# Tuning a nanobody against an anti-sigma F factor antagonist

The target, an anti-sigma F factor antagonist from Methanobrevibacter: MELIKNKDESSLDVKIIGRLDTNTAPILEKELSNDLPDIKELTFDFEELFYISSAGLRVILSTQKIMNAQGKMLIKNVNGLVMEVFDATGFVDILTIE

The starting nanobody: EVQLVESGGGLVQPGGSLRLSCAASGFTAYFSVDSWVRQAPGKGLEWIGRIIEDWPTTYNPSLKSLVTISRDNSKNTLYLQMNSLRAEDTATYYCAKGVINDLPGGGLSLKYYWGQGTTVTVSS

In silico complex, binder last:
Amino acid sequence: MELIKNKDESSLDVKIIGRLDTNTAPILEKELSNDLPDIKELTFDFEELFYISSAGLRVILSTQKIMNAQGKMLIKNVNGLVMEVFDATGFVDILTIE
Amino acid sequence: EVQLVESGGGLVQPGGSLRLSCAASGFTAYFSVDSWVRQAPGKGLEWIGRIIEDWPTTYNPSLKSLVTISRDNSKNTLYLQMNSLRAEDTATYYCAKGVINDLPGGGLSLKYYWGQGTTVTVSS
Repeated sequence: MELIKNKDESSLDVKIIGRLDTNTAPILEKELSNDLPDIKELTFDFEELFYISSAGLRVILSTQKIMNAQGKMLIKNVNGLVMEVFDATGFVDILTIE
Repeated sequence: EVQLVESGGGLVQPGGSLRLSCAASGFTAYFSVDSWVRQAPGKGLEWIGRIIEDWPTTYNPSLKSLVTISRDNSKNTLYLQMNSLRAEDTATYYCAKGVINDLPGGGLSLKYYWGQGTTVTVSS
């Protein structure tokens, strides 16, 4: 898994490349715990996210909970298989997806 | 092995209140979505609301003022509180649990489990 991060004032863009799975989800969570203080706008780019596990989903949802308290979060470029899960579970009612 | 059992249905007068319960057993999922759904006689399924993990409940906007969904994790039980009941609320009420699991070869699966339903009749 590779993360491309761009931080500007109170905005943070995170592109996730590769796999967000049981082994890499804790790495993302730790990186966010360091980066999210003072962030008002967070954007995830899933264009090159080829795999996401249930552990990865938990980190995304827990990050949305953090951002509800301090700003807003956007997820873009979600692939069709992941989007079907989001639709069927109602995650689209929690997440902001473009 | 997995089981959802609804209870608490029955006959209630218009304007009355009723609390339904859904007891869950046998689930070992990492992610779950707990839902209440109803079906009036001769109609399709109508979503009432859902709880995703520990997130606040999301409601069908047309029913939001009439219902409250809660969960007691110590009892593995989902509740539906209904108030100011009307004849149009007569239906079979189902709980449903959507379970997200990781597949051995990668990817995700989503499977919904349904209870057998409990019937609420609102009539004078």

The site is mostly helical. One stretch of the target presents S54, L57, R58, L61 and K65, with Y51 to S53 in the loop just before it, while another runs from V85 to I94. The nanobody reaches this surface with its three binding loops, CDR1, CDR2 and CDR3. Residues are numbered sequentially along each chain, not by an antibody scheme.

All structures and outcomes here come from computational predictions, not from measurements. Every mutation is in the nanobody, and each design is compared with the parent sequence, meaning the best one so far.

1. F31Y + Y112V is predicted to be severely damaging. In the parent sequence, F31 of CDR1 lies against target S54, L57, R58 and L61, and Y112 of CDR3 hydrogen-bonds to the backbone of target A88. The mutant cannot be placed reliably on the target. An added hydroxyl may fit poorly at 31, and valine cannot make the tyrosine's bond, so either could be responsible.

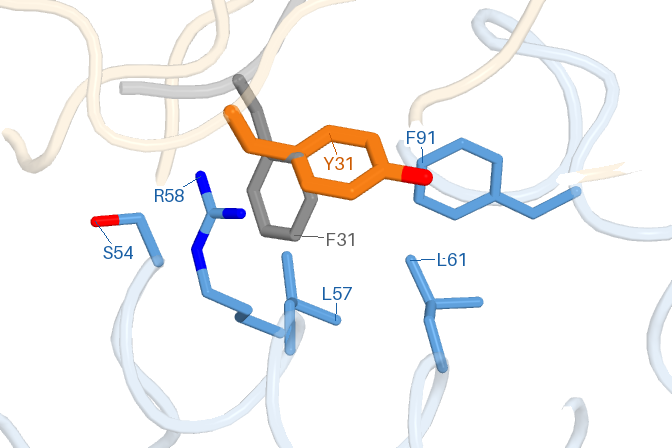
F31Y beside target S54, L57, R58, L61 and F91, with the old side chain gray, the new one orange and the target's residues blue. Dashes in these pictures mark polar contacts in a single prediction; the text counts only contacts that most of the models share.

2. V33I + L108H is predicted to be tolerated, with no gain, so the parent sequence stays. Isoleucine keeps valine's contact with target T89. At 108, histidine still meets target S53, exchanges L57 for V85 and hydrogen-bonds to the I52 backbone. Binder G107 gains a bond to target Y51, but binder F31 and L110 lose some packing, perhaps evening things out.

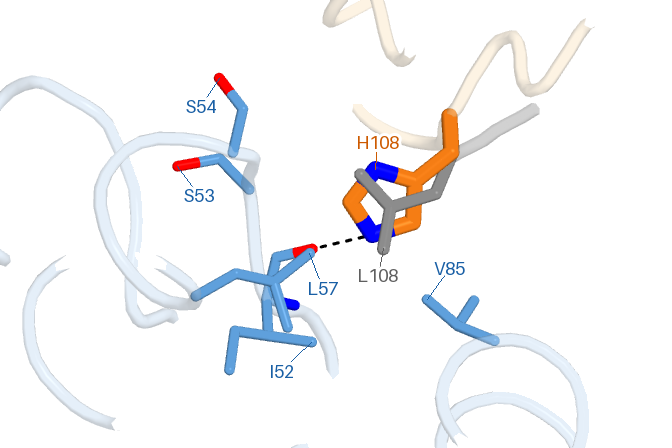
L108H with target I52, S53, L57 and V85.

3. Y30D ranks far higher and becomes the parent sequence. This CDR1 position bonds to target R58 through its backbone both before and after, and small shifts elsewhere do not explain so large a gain. A plausible reason is that the negative aspartate complements the positive arginine nearby.

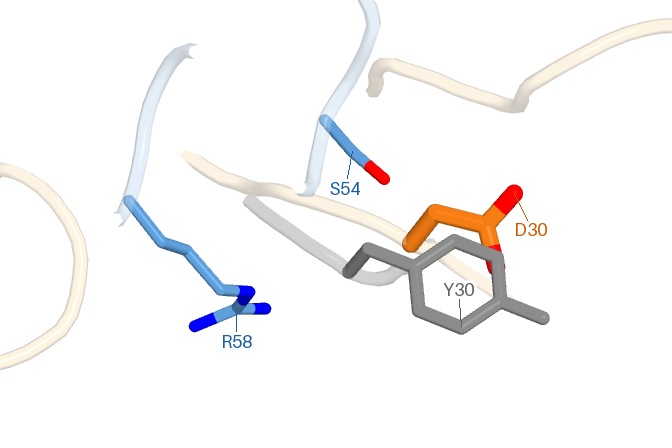
Y30D near target S54 and R58.

4. D30Q + I100Y is a predicted loss. Glutamine preserves the backbone bond to target R58 but removes the charge. In CDR3, tyrosine rests on target T89, which isoleucine only grazed, while binder D102 loses its packing against target S54. The missing charge, the extra bulk or both may be to blame.

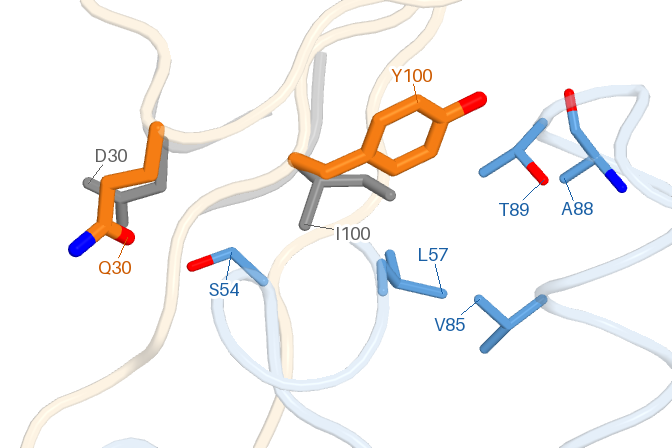
I100Y and D30Q, with target S54, L57, A88 and T89.

5. D102Q is predicted to be very harmful. This CDR3 aspartate hydrogen-bonds to both the side chain and the backbone of target S54, and with glutamine the model finds no dependable arrangement of the complex. A short, charged side chain probably suits this spot in a way that a longer, neutral amide cannot.

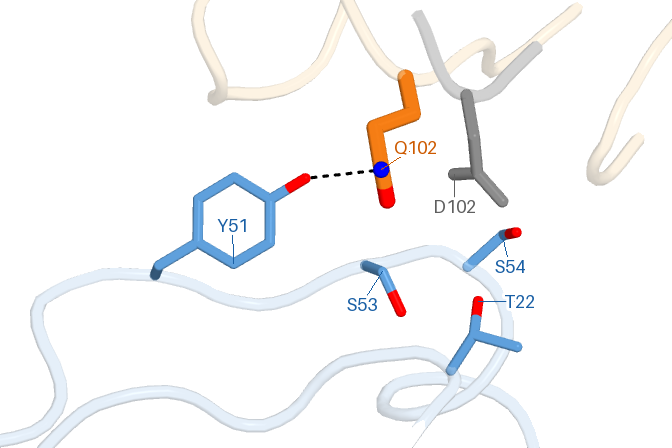
D102Q with target T22, Y51, S53 and S54.

6. G98L is predicted to be advantageous and is carried forward. Glycine at this CDR3 position makes no lasting contact, whereas leucine reaches target A88 and T89, although binder L110 gives up its own contact with that alanine. The nonpolar side chain likely fills space beside the two target methyl groups.

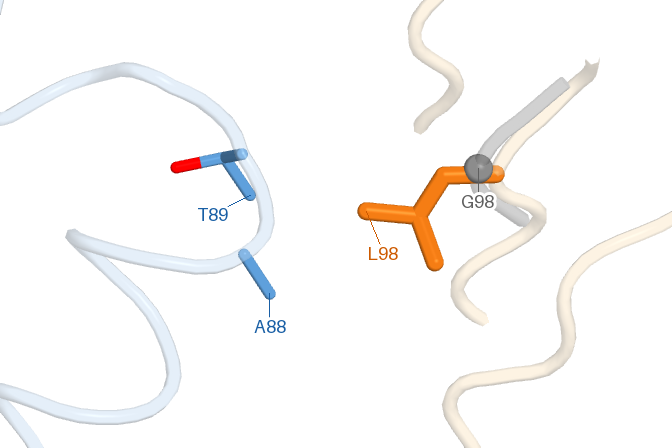
G98L beside target A88 and T89.

7. L98H ranks lower. Histidine stays against target A88 and bonds to its backbone, but it loses target T89, and binder Y112 loses its bond to that same backbone. The design seems to swap one hydrogen bond for another while sacrificing nonpolar contact.

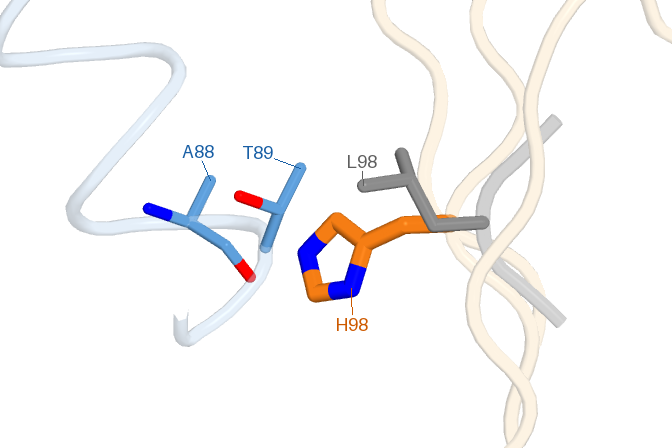
L98H beside target A88 and T89.

8. P56G is predicted to be harmless but no better, and is not kept. Neither residue makes a stable contact from this CDR2 position, and the loop apparently manages without proline's rigidity.

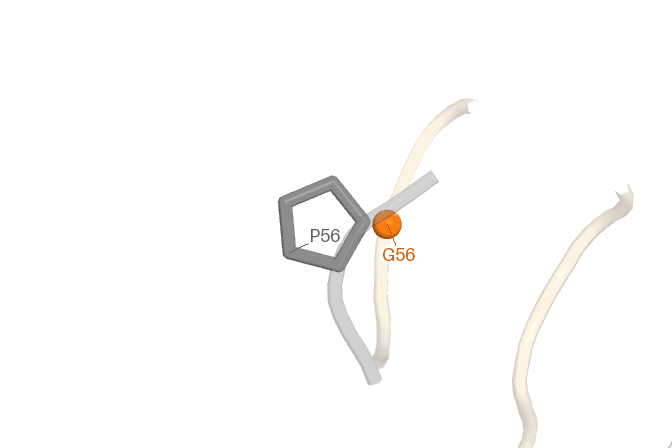
P56G, with no target residue near enough to show.

9. W55F + G106V brings a predicted loss. In CDR2, phenylalanine touches the same target residues as tryptophan: L61, Q64, K65 and I94. Valine at 106 loses glycine's faint contact with target R19 and Y51. New polar contacts form elsewhere, but binder V33 and L98 lose packing and binder D102 loses a bond to target S54. The smaller ring may cover its patch less fully, or valine may distort CDR3.

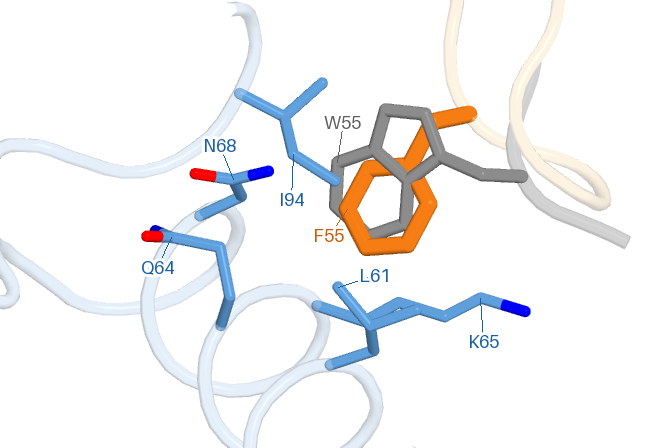
W55F among target L61, Q64, K65, N68 and I94.

10. G107I + L108H is predicted to be damaging. The backbone bond to target Y51 moves from binder position 107 to G106. Histidine bonds to the backbone of target I52 but lacks leucine's packing on target S53 and V85. The new bond may not repay that loss, though the two mutations cannot be separated.

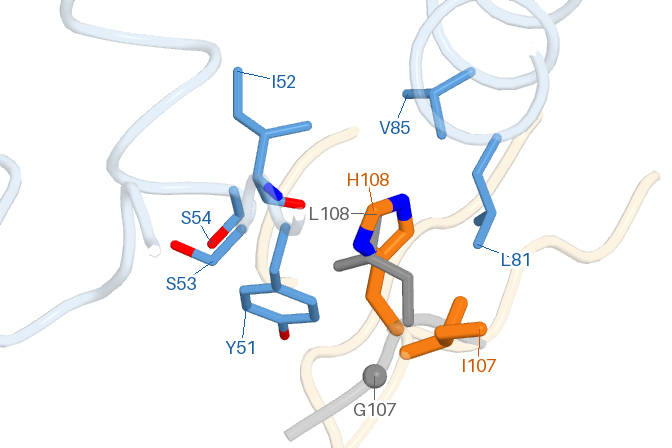
L108H and G107I with target Y51, I52, S53 and V85.

11. L108Y also ranks lower. Tyrosine retains target V85 and picks up Y51 in place of S53. The contacts give no clear cause, though the larger, more polar ring may fit less comfortably than leucine.

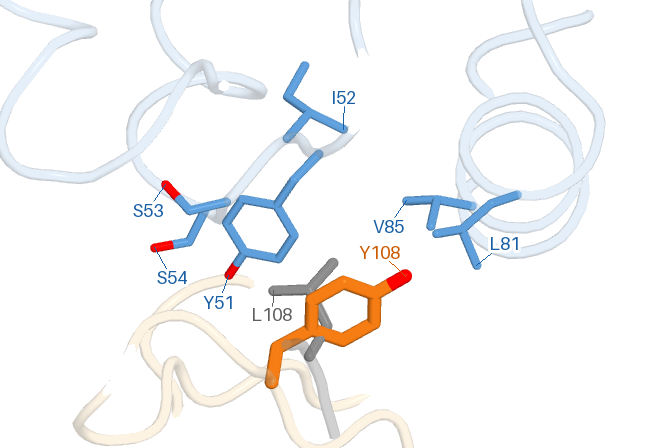
L108Y with target Y51, S53, L81 and V85.

12. D54G + G107V ranks about level with the parent sequence, which stays. Binder D54 in CDR2 only brushes target L61, so glycine probably has little to lose. Valine at 107 gives up the backbone bond to target Y51, while binder D102 gains contact with target S53.

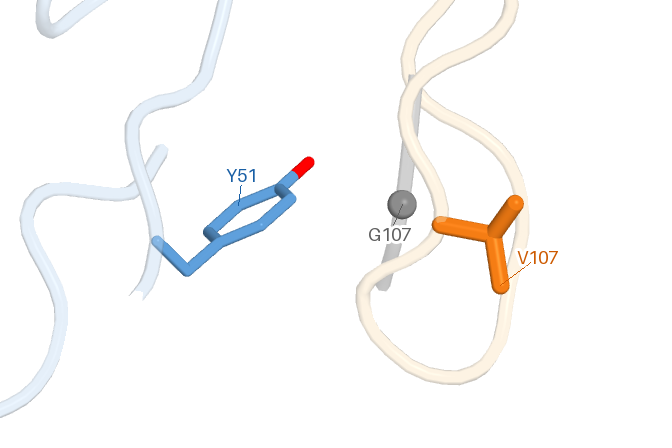
G107V next to target Y51.

13. V33D is a large predicted loss. Valine in CDR1 sits against target T89, whereas aspartate hardly reaches it or A88. Binder R50 trades its contacts with target G90 and D93 for a bond to the A88 backbone, and binder I52 loses target I94. Burying a charge in this largely nonpolar patch probably costs energy and unsettles its neighbors.

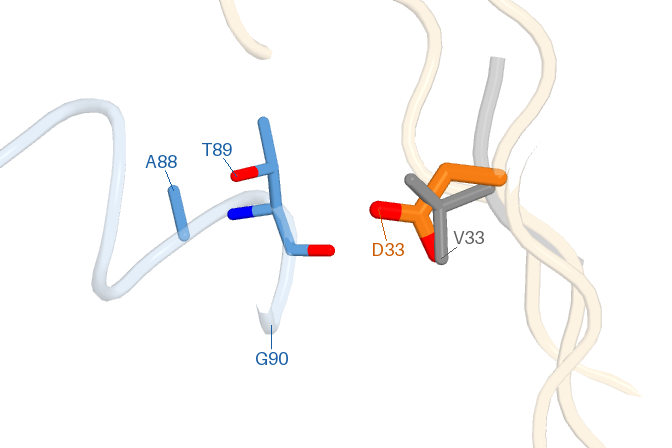
V33D near target A88, T89 and G90.

14. G107S + L108I is predicted to be neutral and is not adopted. Serine maintains glycine's backbone bond to target Y51. Isoleucine loses leucine's packing on target S53 and V85 and merely skims Y51 and I52. Either that packing matters little here, or serine offsets its loss.

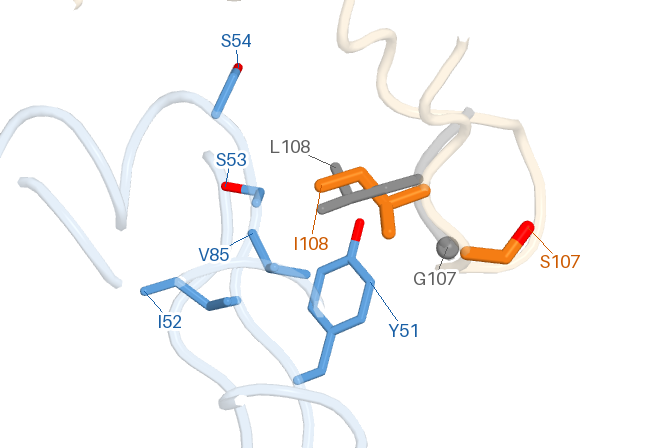
L108I and G107S with target Y51, I52, S53 and V85.

15. T57A + G107S is predicted to be helpful, and both mutations join the parent sequence. Position 57 in CDR2 has no persistent contact before or after. Serine again holds the backbone bond to target Y51, and now binder L108 leans on that tyrosine while the binder G106 backbone bonds to target R19. Serine may settle the loop into a useful shape, but neither mutation is tested alone.

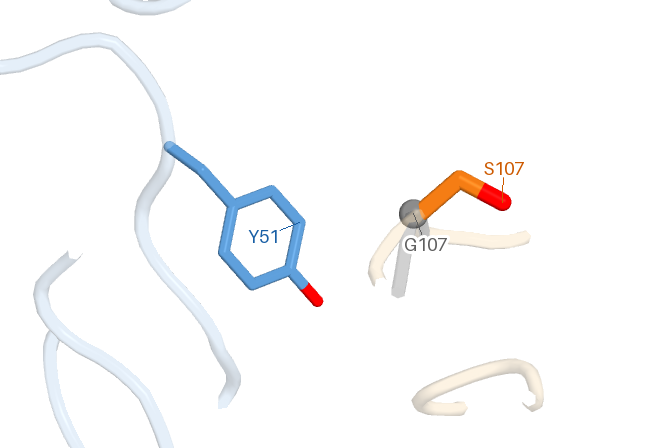
G107S next to target Y51.

16. D30Q + L98W ranks far lower and is dropped. Glutamine again keeps the backbone bond to target R58 without the charge. Tryptophan, like histidine before it, touches target A88 and bonds to its backbone but loses T89. Binder L108 also slips off target Y51. Both mutations may contribute, in unknown shares.

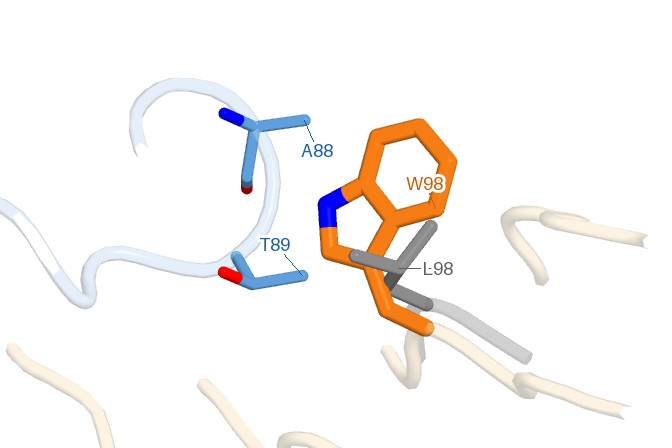
L98W beside target A88 and T89.

The best overall is design 15, which carries Y30D + T57A + G98L + G107S. It ranks far higher than the start, and its interface is predicted with confidence.

Its sequence: EVQLVESGGGLVQPGGSLRLSCAASGFTADFSVDSWVRQAPGKGLEWIGRIIEDWPATYNPSLKSLVTISRDNSKNTLYLQMNSLRAEDTATYYCAKLVINDLPGGSLSLKYYWGQGTTVTVSS

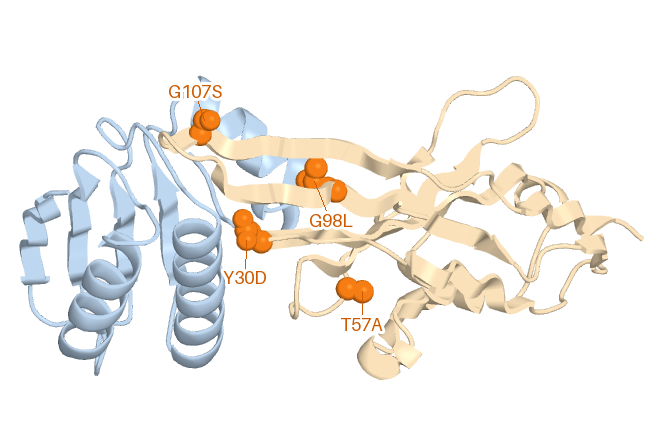
The whole final complex, with the target pale blue, the binder pale orange and the side chains that differ from the start as orange spheres.

The predictions favor a binder with short acidic side chains near target S54 and R58. Binder D102 hydrogen-bonds to the serine, while D30 lies near the arginine and E53, never varied, forms a salt bridge with it. Against target A88 and T89, they favor moderate nonpolar side chains: leucine at binder position 98 and valine, or possibly isoleucine, at 33.

Binder F31, I52 and W55 cover the hydrophobic surface of target L57, L61, F91 and I94, although the evidence for keeping the two aromatics comes only from paired mutations, and I52 is untested. Near target Y51, the best design uses backbone bonds from binder G106 and S107, supported by leucine at 108. Binder positions 54, 56 and 57 appear more permissive.

The predictions argue against aspartate at binder position 33, glutamine at 102, tyrosine at 108 and polar or bulky rings at 98. On this target, a new hydrogen bond that comes at the expense of packing repeatedly fails to bring a predicted gain.